The target was the antibiotic biosynthesis monooxygenase of Acidithrix ferrooxidans.

Target sequence: MAIKVLFEFKLNENAIDQGKKKLSEILVDTRAFDGCVSVEVVADLKDATHYVLLETWRSKEHYFAYGKWRAGDGATDLGTFFSAPPAISLFEITDI

Starting nanobody, numbered sequentially along the chain: QVQLVETGGGLVQPGGSLRLSCAASGFTISDYVMGWARQVPGKGLEWVSYISKEGSTDYQDSVKGRFTISRDNAKSTVYLQMNSLKPEDTAVYYCATSEEEFLIKGFGASWGQGTQVTVSS

Structure prediction before any mutation:
């Protein structure tokens, strides 16, 4: 069952451009990963450091396989640009 | 509502000890992986330790033998005992909960607000 994932984070104020560039590079592999349907990157209109990735995955299992890869061989240094731990939320897609 | 509140941070000299506590509410901690991560100045976020649902523990290499994670299910509290502290351990420490161990290492967990630990002579 397809899921929506919200990945929220804040970039360090002095590293916004660098963080955005790093994220763009990282998302190439994310978008190509088995089970990734889409990734949309949005910026908070009131806080230029605050970003949300709106991700759609074919299943929770596909997303967890991606997460496992990023915890190992697919690790990146994206976290060095965050001012605090990111927030990740998983949602069922409804037909409402 | 899931809530994690860290306490026990402070200033300590190199070689000293601190014990961090994480009070959890809104869920049963024994049903989840519990863990710790830290944000080191200039290095960003890194995982520190976790304790599985079954009670198995793991640690990043730089803290093995010095740090001990434990939990008290009756008090809904997770602990990090930090001994032989080094300046390199200076960071904001975050408590975490997740469904799986790799989510702690990959930062796919739910986090508290953090507590500052400063190791300085």
């Amino acid at each position: 069952m397809a899921i929506k994932v919200l990945f929220e984070f804040k970039l360090n104020e002095n590293a916004i451009d660098q963080g955005k560039k790093k994220l763009s590079e990282i998302l190439v592999d994310t978008r190509a990963f088995d089970g990734c349907v889409s990734v949309e990157v949005v910026a908070d209109l009131k806080d230029a450091t605050h970003y949300v990735l709106l991700e759609t995955w074919r299943s929770k299992e596909h997303y967890f396989a991606y997460g496992k890869w990023r915890a190992g061989d697919g690790a990146t240094d994206l976290g060095t640009f965050f001012s605090a731990p990111p927030a990740i939320s998983l949602f069922e897609i409804t037909d409402i | 509502q899931v809530q994690l509140v860290e306490t026990g941070g402070g200033l300590v000299q190199p070689g000293g000890s601190l014990r961090l506590s994480c009070a959890a509410s809104g869920f049963t901690i024994s049903d989840y992986v519990m863990g710790w991560a830290r944000q080191v100045p200039g290095k960003g976020l890194e995982w520190v330790s976790y304790i599985s649902k079954e009670g198995s523990t793991d640690y990043q290499d730089s803290v093995k033998g010095r740090f001990t994670i434990s939990r008290d299910n009756a008090k809904s509290t997770v602990y990090l005992q930090m001994n032989s502290l080094k300046p390199e351990d200076t960071a904001v420490y975050y408590c975490a909960t997740s469904e799986e161990e790799f989510l702690i290492k990959g930062f796919g967990a739910s986090w508290g607000q953090g507590t500052q630990v400063t190791v300085s002579s």

All structures and outcomes were computed, not measured in experiments.

## Variant 1

The model indicated that F102→D, L103→Q and G108→T, all in the binder's CDR3, weakened the interface. F102 had packed against the target's helical F64, G67 and K68, and L103 against F64, while G108 grazed target I88. The variant could not be placed reliably, perhaps because polar side chains replaced two hydrophobic contacts.

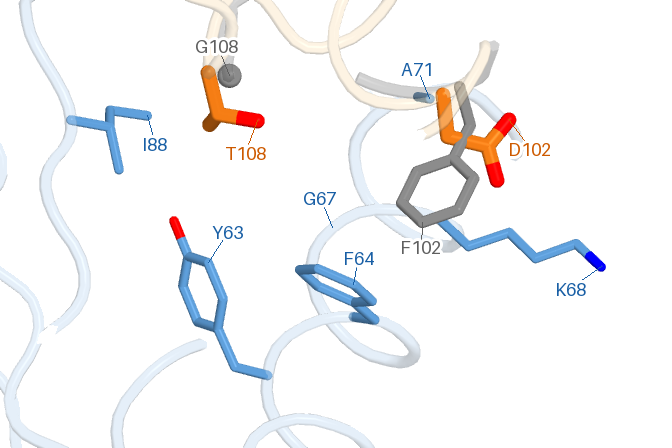
F102→D and G108→T overlaid on the earlier pose near target F64, K68 and I88, with old side chains gray, new ones orange and target residues blue. Only one of the repeated predictions is pictured each time, with dashes for its possible hydrogen bonds; the discussion ignores those that don't recur across predictions.

## Variant 2

Carrying F107→L and G108→H, the binder was predicted to attach less firmly. F107 had rested on target loop residue P86. With no dependable pose, neither the smaller leucine nor the added histidine could be singled out.

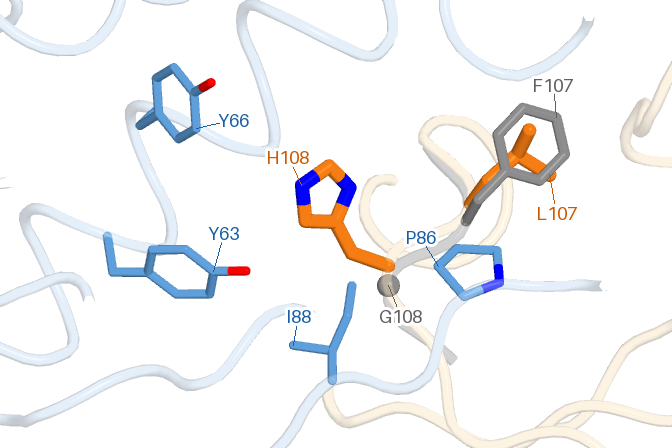
F107→L and G108→H near target P86 and I88.

## Variant 3

D31→E, L103→F and G106→N were compared with the baseline, and predicted binding was better. The larger F103 kept target F64 and added Y63. Where glycine had made no steady contact, N106 hydrogen-bonded to the backbone of target G67 and touched A71. Position 31, in CDR1, had no stable contact either way, so wider coverage of the helix probably helped. This became the baseline.

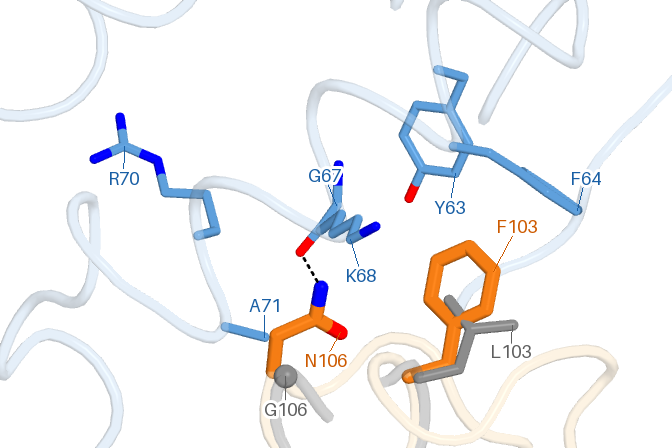
L103→F and G106→N beside target Y63, F64, G67 and A71.

## Variant 4

Introducing F102→K, F103→Y and N106→D brought a steep decline in predicted binding, and no trustworthy pose. Lysine may have suited the site beside target K68 poorly, and aspartate lacked the amide that could donate a hydrogen bond to target G67.

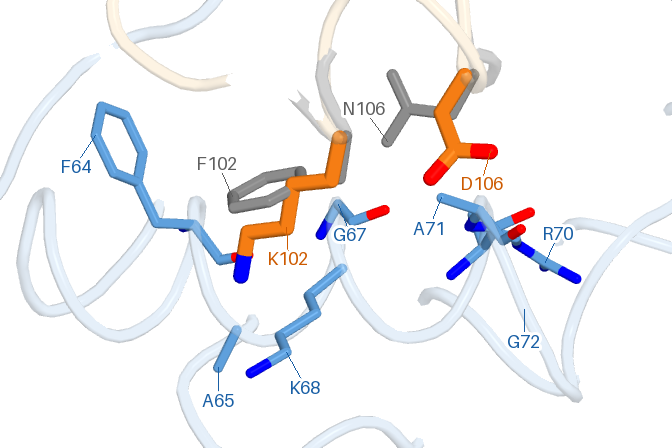
F102→K and N106→D overlaid on the earlier pose near target F64, G67 and K68.

## Variant 5

Modelling F102→Y, F103→Y and K105→R suggested poorer binding. These mutations were conservative, and K105 had only brushed target A71, yet the pose became uncertain. Hydroxyl groups may have been unwelcome around target Y63 and F64.

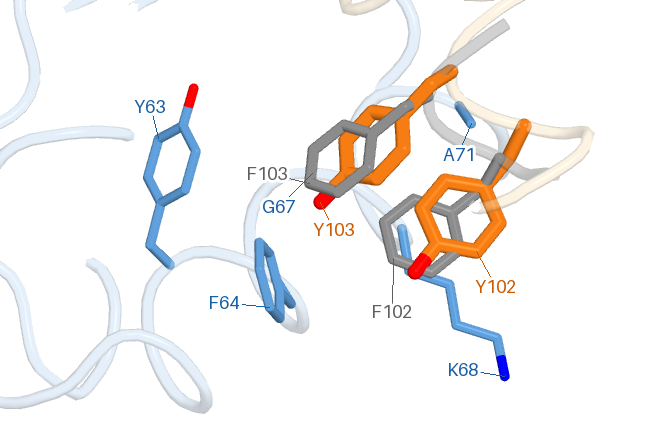
F102→Y and F103→Y near target Y63, F64 and K68.

## Variant 6

According to the model, K105→L, N106→W and F107→G weakened the interface. The mutations removed the side chains that bonded to target G67 and covered P86, and glycine may have loosened CDR3. No reliable pose showed where the tryptophan went.

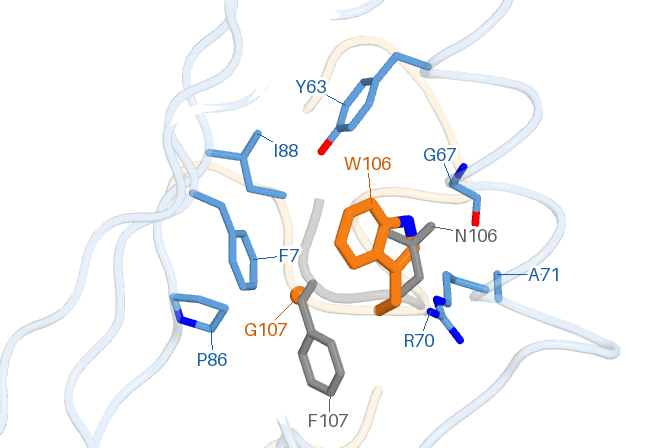
N106→W and F107→G near target G67, R70 and P86.

## Variant 7

With F102→M, K105→R and G108→L, the binder was expected to attach far less firmly, and its placement was unclear. Methionine kept position 102 hydrophobic but may have matched the target helix less well than a flat ring.

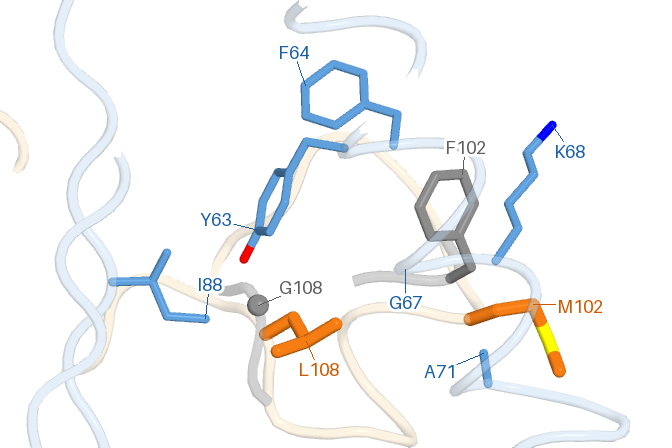
F102→M and G108→L near target F64, K68 and I88.

## Variant 8

The variant with E100→D, F102→P and G108→A was judged worse than the baseline in predicted binding. E100 and F102 had both leaned on target F64. Shortening one and replacing the other with backbone-constraining proline plausibly disturbed that packing, though no convincing pose emerged.

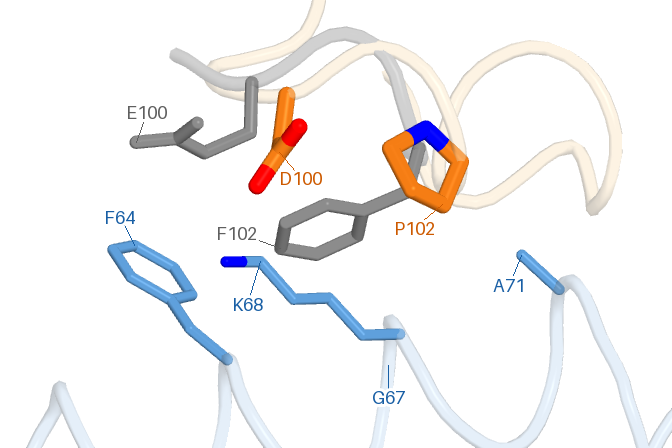
F102→P and E100→D near target F64, G67 and K68.

## Variant 9

N106→D and G108→A produced a decline in modelled binding and left the pose unresolved. Aspartate could not donate asparagine's hydrogen bond to target G67, a possible cause, although the methyl group added near target I88 may also have mattered.

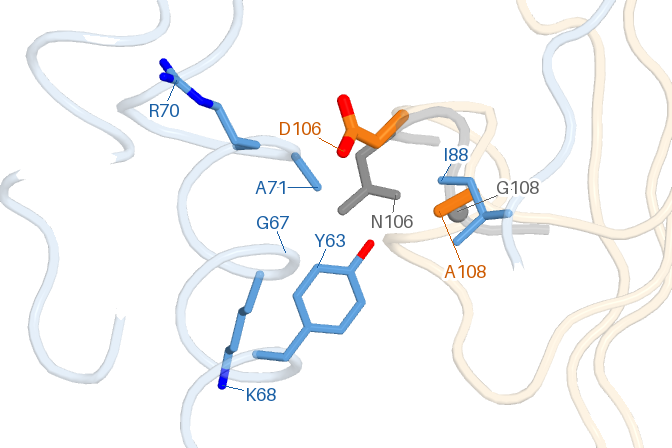
N106→D and G108→A near target G67, A71 and I88.

## Variant 10

Calculations on N106→T and F107→L suggested better binding. T106 gave up the bond to target G67 and packed on R70 and A71, while L107 kept the contact with target P86. The hydrogen bond was thus dispensable, and leucine, also present in variant 2, was acceptable in this setting. Both mutations entered the baseline.

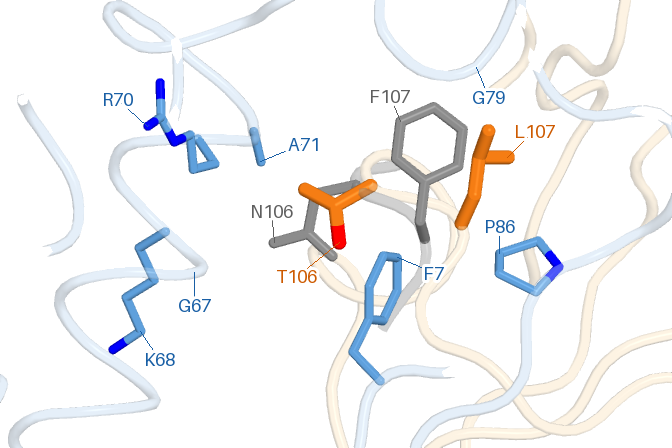
N106→T and F107→L beside target R70, A71 and P86.

## Variant 11

The model indicated that K105→I, T106→W and G108→H greatly strengthened the interface. I105 packed on target A71, which lysine had only skimmed. W106 spread across the target's Y63, Y66, G67 and R70, where glycine's lack of a side chain presumably left room for the indole. H108 reached the target's strand residues F7 and I88, while L107 lost most of its contact with P86.

The added packing probably outweighed that loss, and all three mutations were carried forward. W106 and H108 had each appeared in a poorer variant, so their value apparently depended on their neighbours.

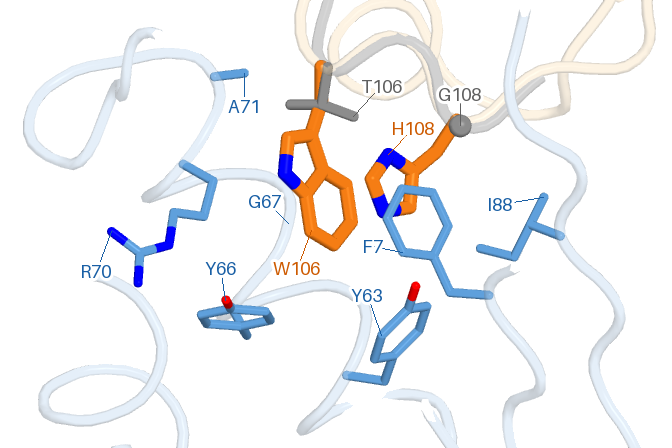
T106→W and G108→H beside target F7, Y63, Y66, G67, R70 and I88.

## Variant 12

Carrying F103→G and L107→I, the binder was predicted to hold much less firmly, with no credible pose. Glycine removed the ring from target Y63 and F64 and may have made CDR3 too flexible. L107 had only lightly touched target G79 and P86, but branching near the backbone could also have altered the loop.

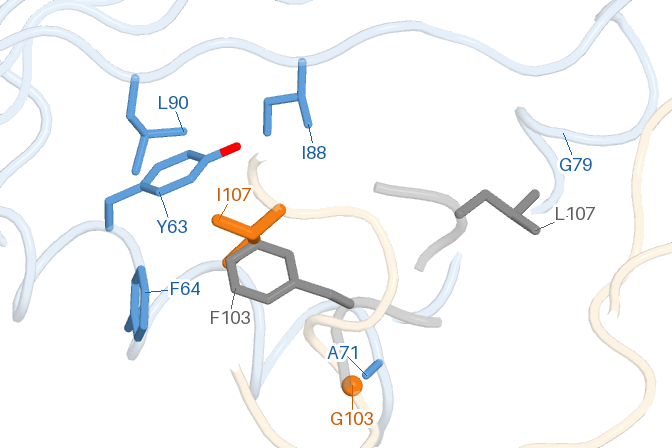
L107→I and F103→G overlaid on the earlier pose near target Y63, F64 and G79.

## Variant 13

S98→A and F103→L were evaluated against the baseline, and computed binding was better. The restored leucine only grazed target F64, where phenylalanine had packed on Y63 and F64, and position 98 made no steady contact before or after. The contacts did not explain the gain. This became the baseline.

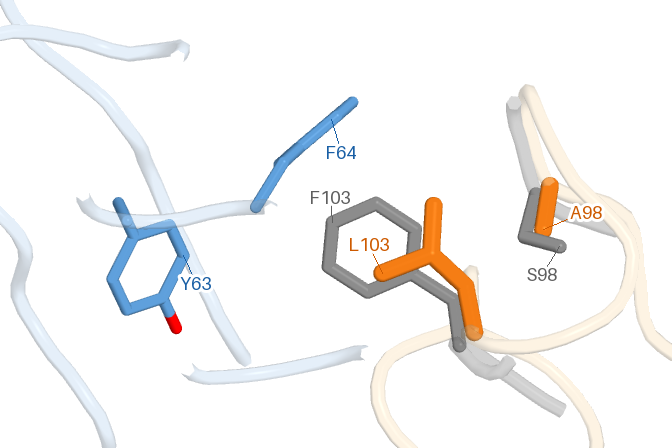
F103→L and S98→A, with target Y63 and F64.

## Variant 14

Introducing E99→R and L103→I gave a sharp drop in predicted binding. E99 had formed a salt bridge with target K60, and neither R99 nor I103 held a steady contact. Binder framework residue Q39 gained packing on target S83, which did not compensate. Reversing the charge opposite a lysine was the likeliest cause, though it was not tested alone.

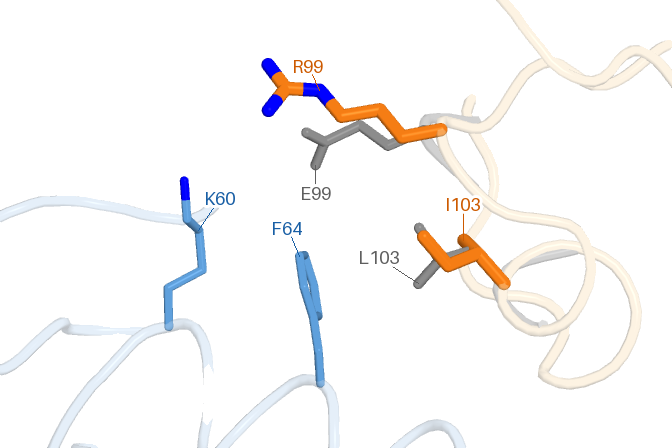
E99→R and L103→I near target K60 and F64.

## Variant 15

Modelling E100→H, W106→Y and L107→M pointed to much poorer binding and gave no dependable pose. E100 and L107 had been only marginally in contact with the target, so suspicion fell on tyrosine, whose smaller ring may not have covered the helical patch as tryptophan did.

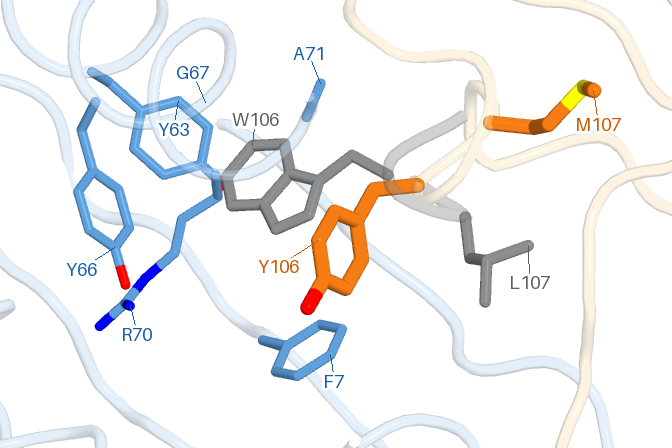
W106→Y and L107→M overlaid on the earlier pose near target Y63, Y66 and R70.

## Variant 16

In the model, L103→V, I105→P and H108→L severely weakened the interface, and the binder's position became uncertain. The mutations replaced the side chains packed on target A71, F7 and I88, and proline may have distorted the backbone next to binder W106.

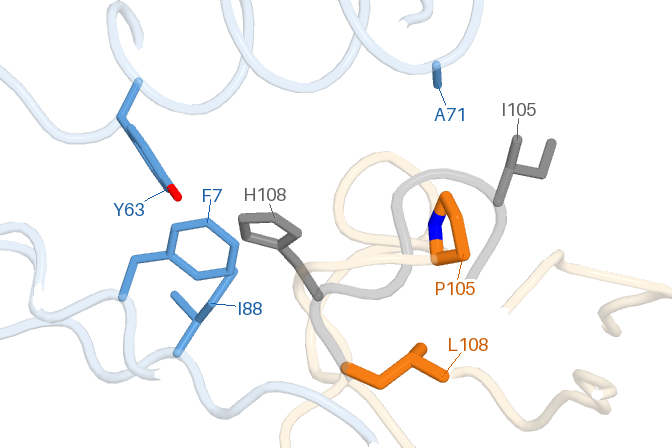
H108→L and I105→P near target F7, A71 and I88.

## Variant 17

With F102→H, L103→Q and L107→V, the binder was expected to attach far less firmly, and could not be placed with confidence. Histidine and glutamine made the surface facing target F64 more polar, which probably cost more than trimming L107, already at the edge of contact with target P86.

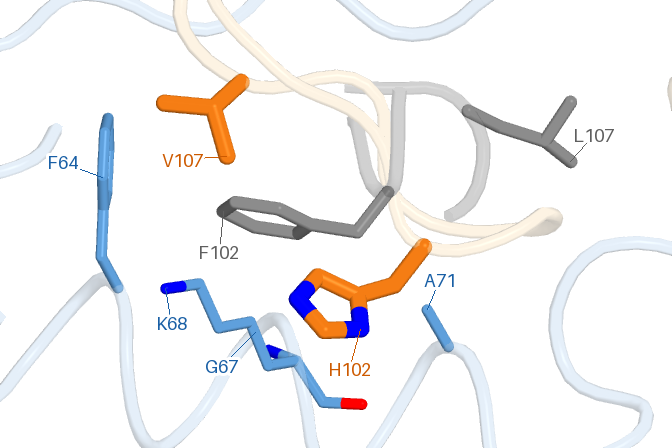
F102→H and L107→V overlaid on the earlier pose near target F64, G67 and K68.

## Final design and target preferences

Variant 13 was the best overall, with a confidently modelled interface and far better predicted binding than the start. It carried D31→E, S98→A, K105→I, G106→W, F107→L and G108→H.

Final sequence: QVQLVETGGGLVQPGGSLRLSCAASGFTISEYVMGWARQVPGKGLEWVSYISKEGSTDYQDSVKGRFTISRDNAKSTVYLQMNSLKPEDTAVYYCATAEEEFLIIWLHASWGQGTQVTVSS

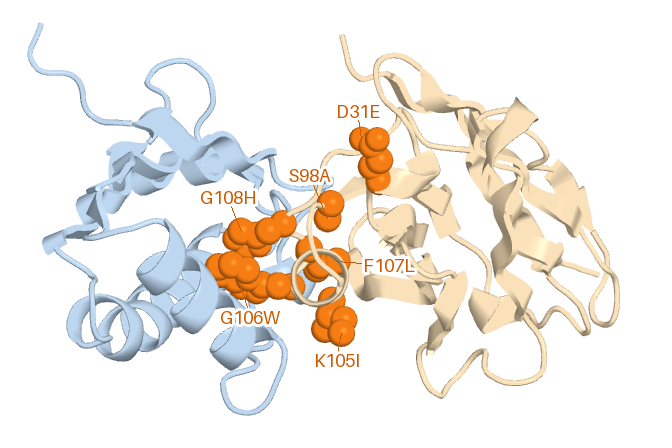
The final complex, with the target pale blue, the binder pale orange and side chains that differ from the start as orange spheres.

The predictions favored a largely hydrophobic CDR3 against the target's helical surface: phenylalanine at 102 on F64, G67 and K68, isoleucine at 105 on A71, and tryptophan at 106 across Y63, Y66, G67 and R70. They also favored an acid at binder position 99 opposite target K60, and histidine at 108 against target F7 and I88. Leucine or phenylalanine served at binder positions 103 and 107.

The binder's framework, never mutated, supplied the rest. L45, Y94 and W111 packed on target P85, while Q39, L45 and W111 hydrogen-bonded to the backbone of target F82, G79 and P86, respectively.

The predictions argued against replacing binder F102, placing a positive charge at 99, polar residues at 103 or aspartate at 106, and introducing glycine or proline into this stretch of CDR3. Every variant combined mutations, so these preferences were inferred from combinations and may depend on the surrounding loop.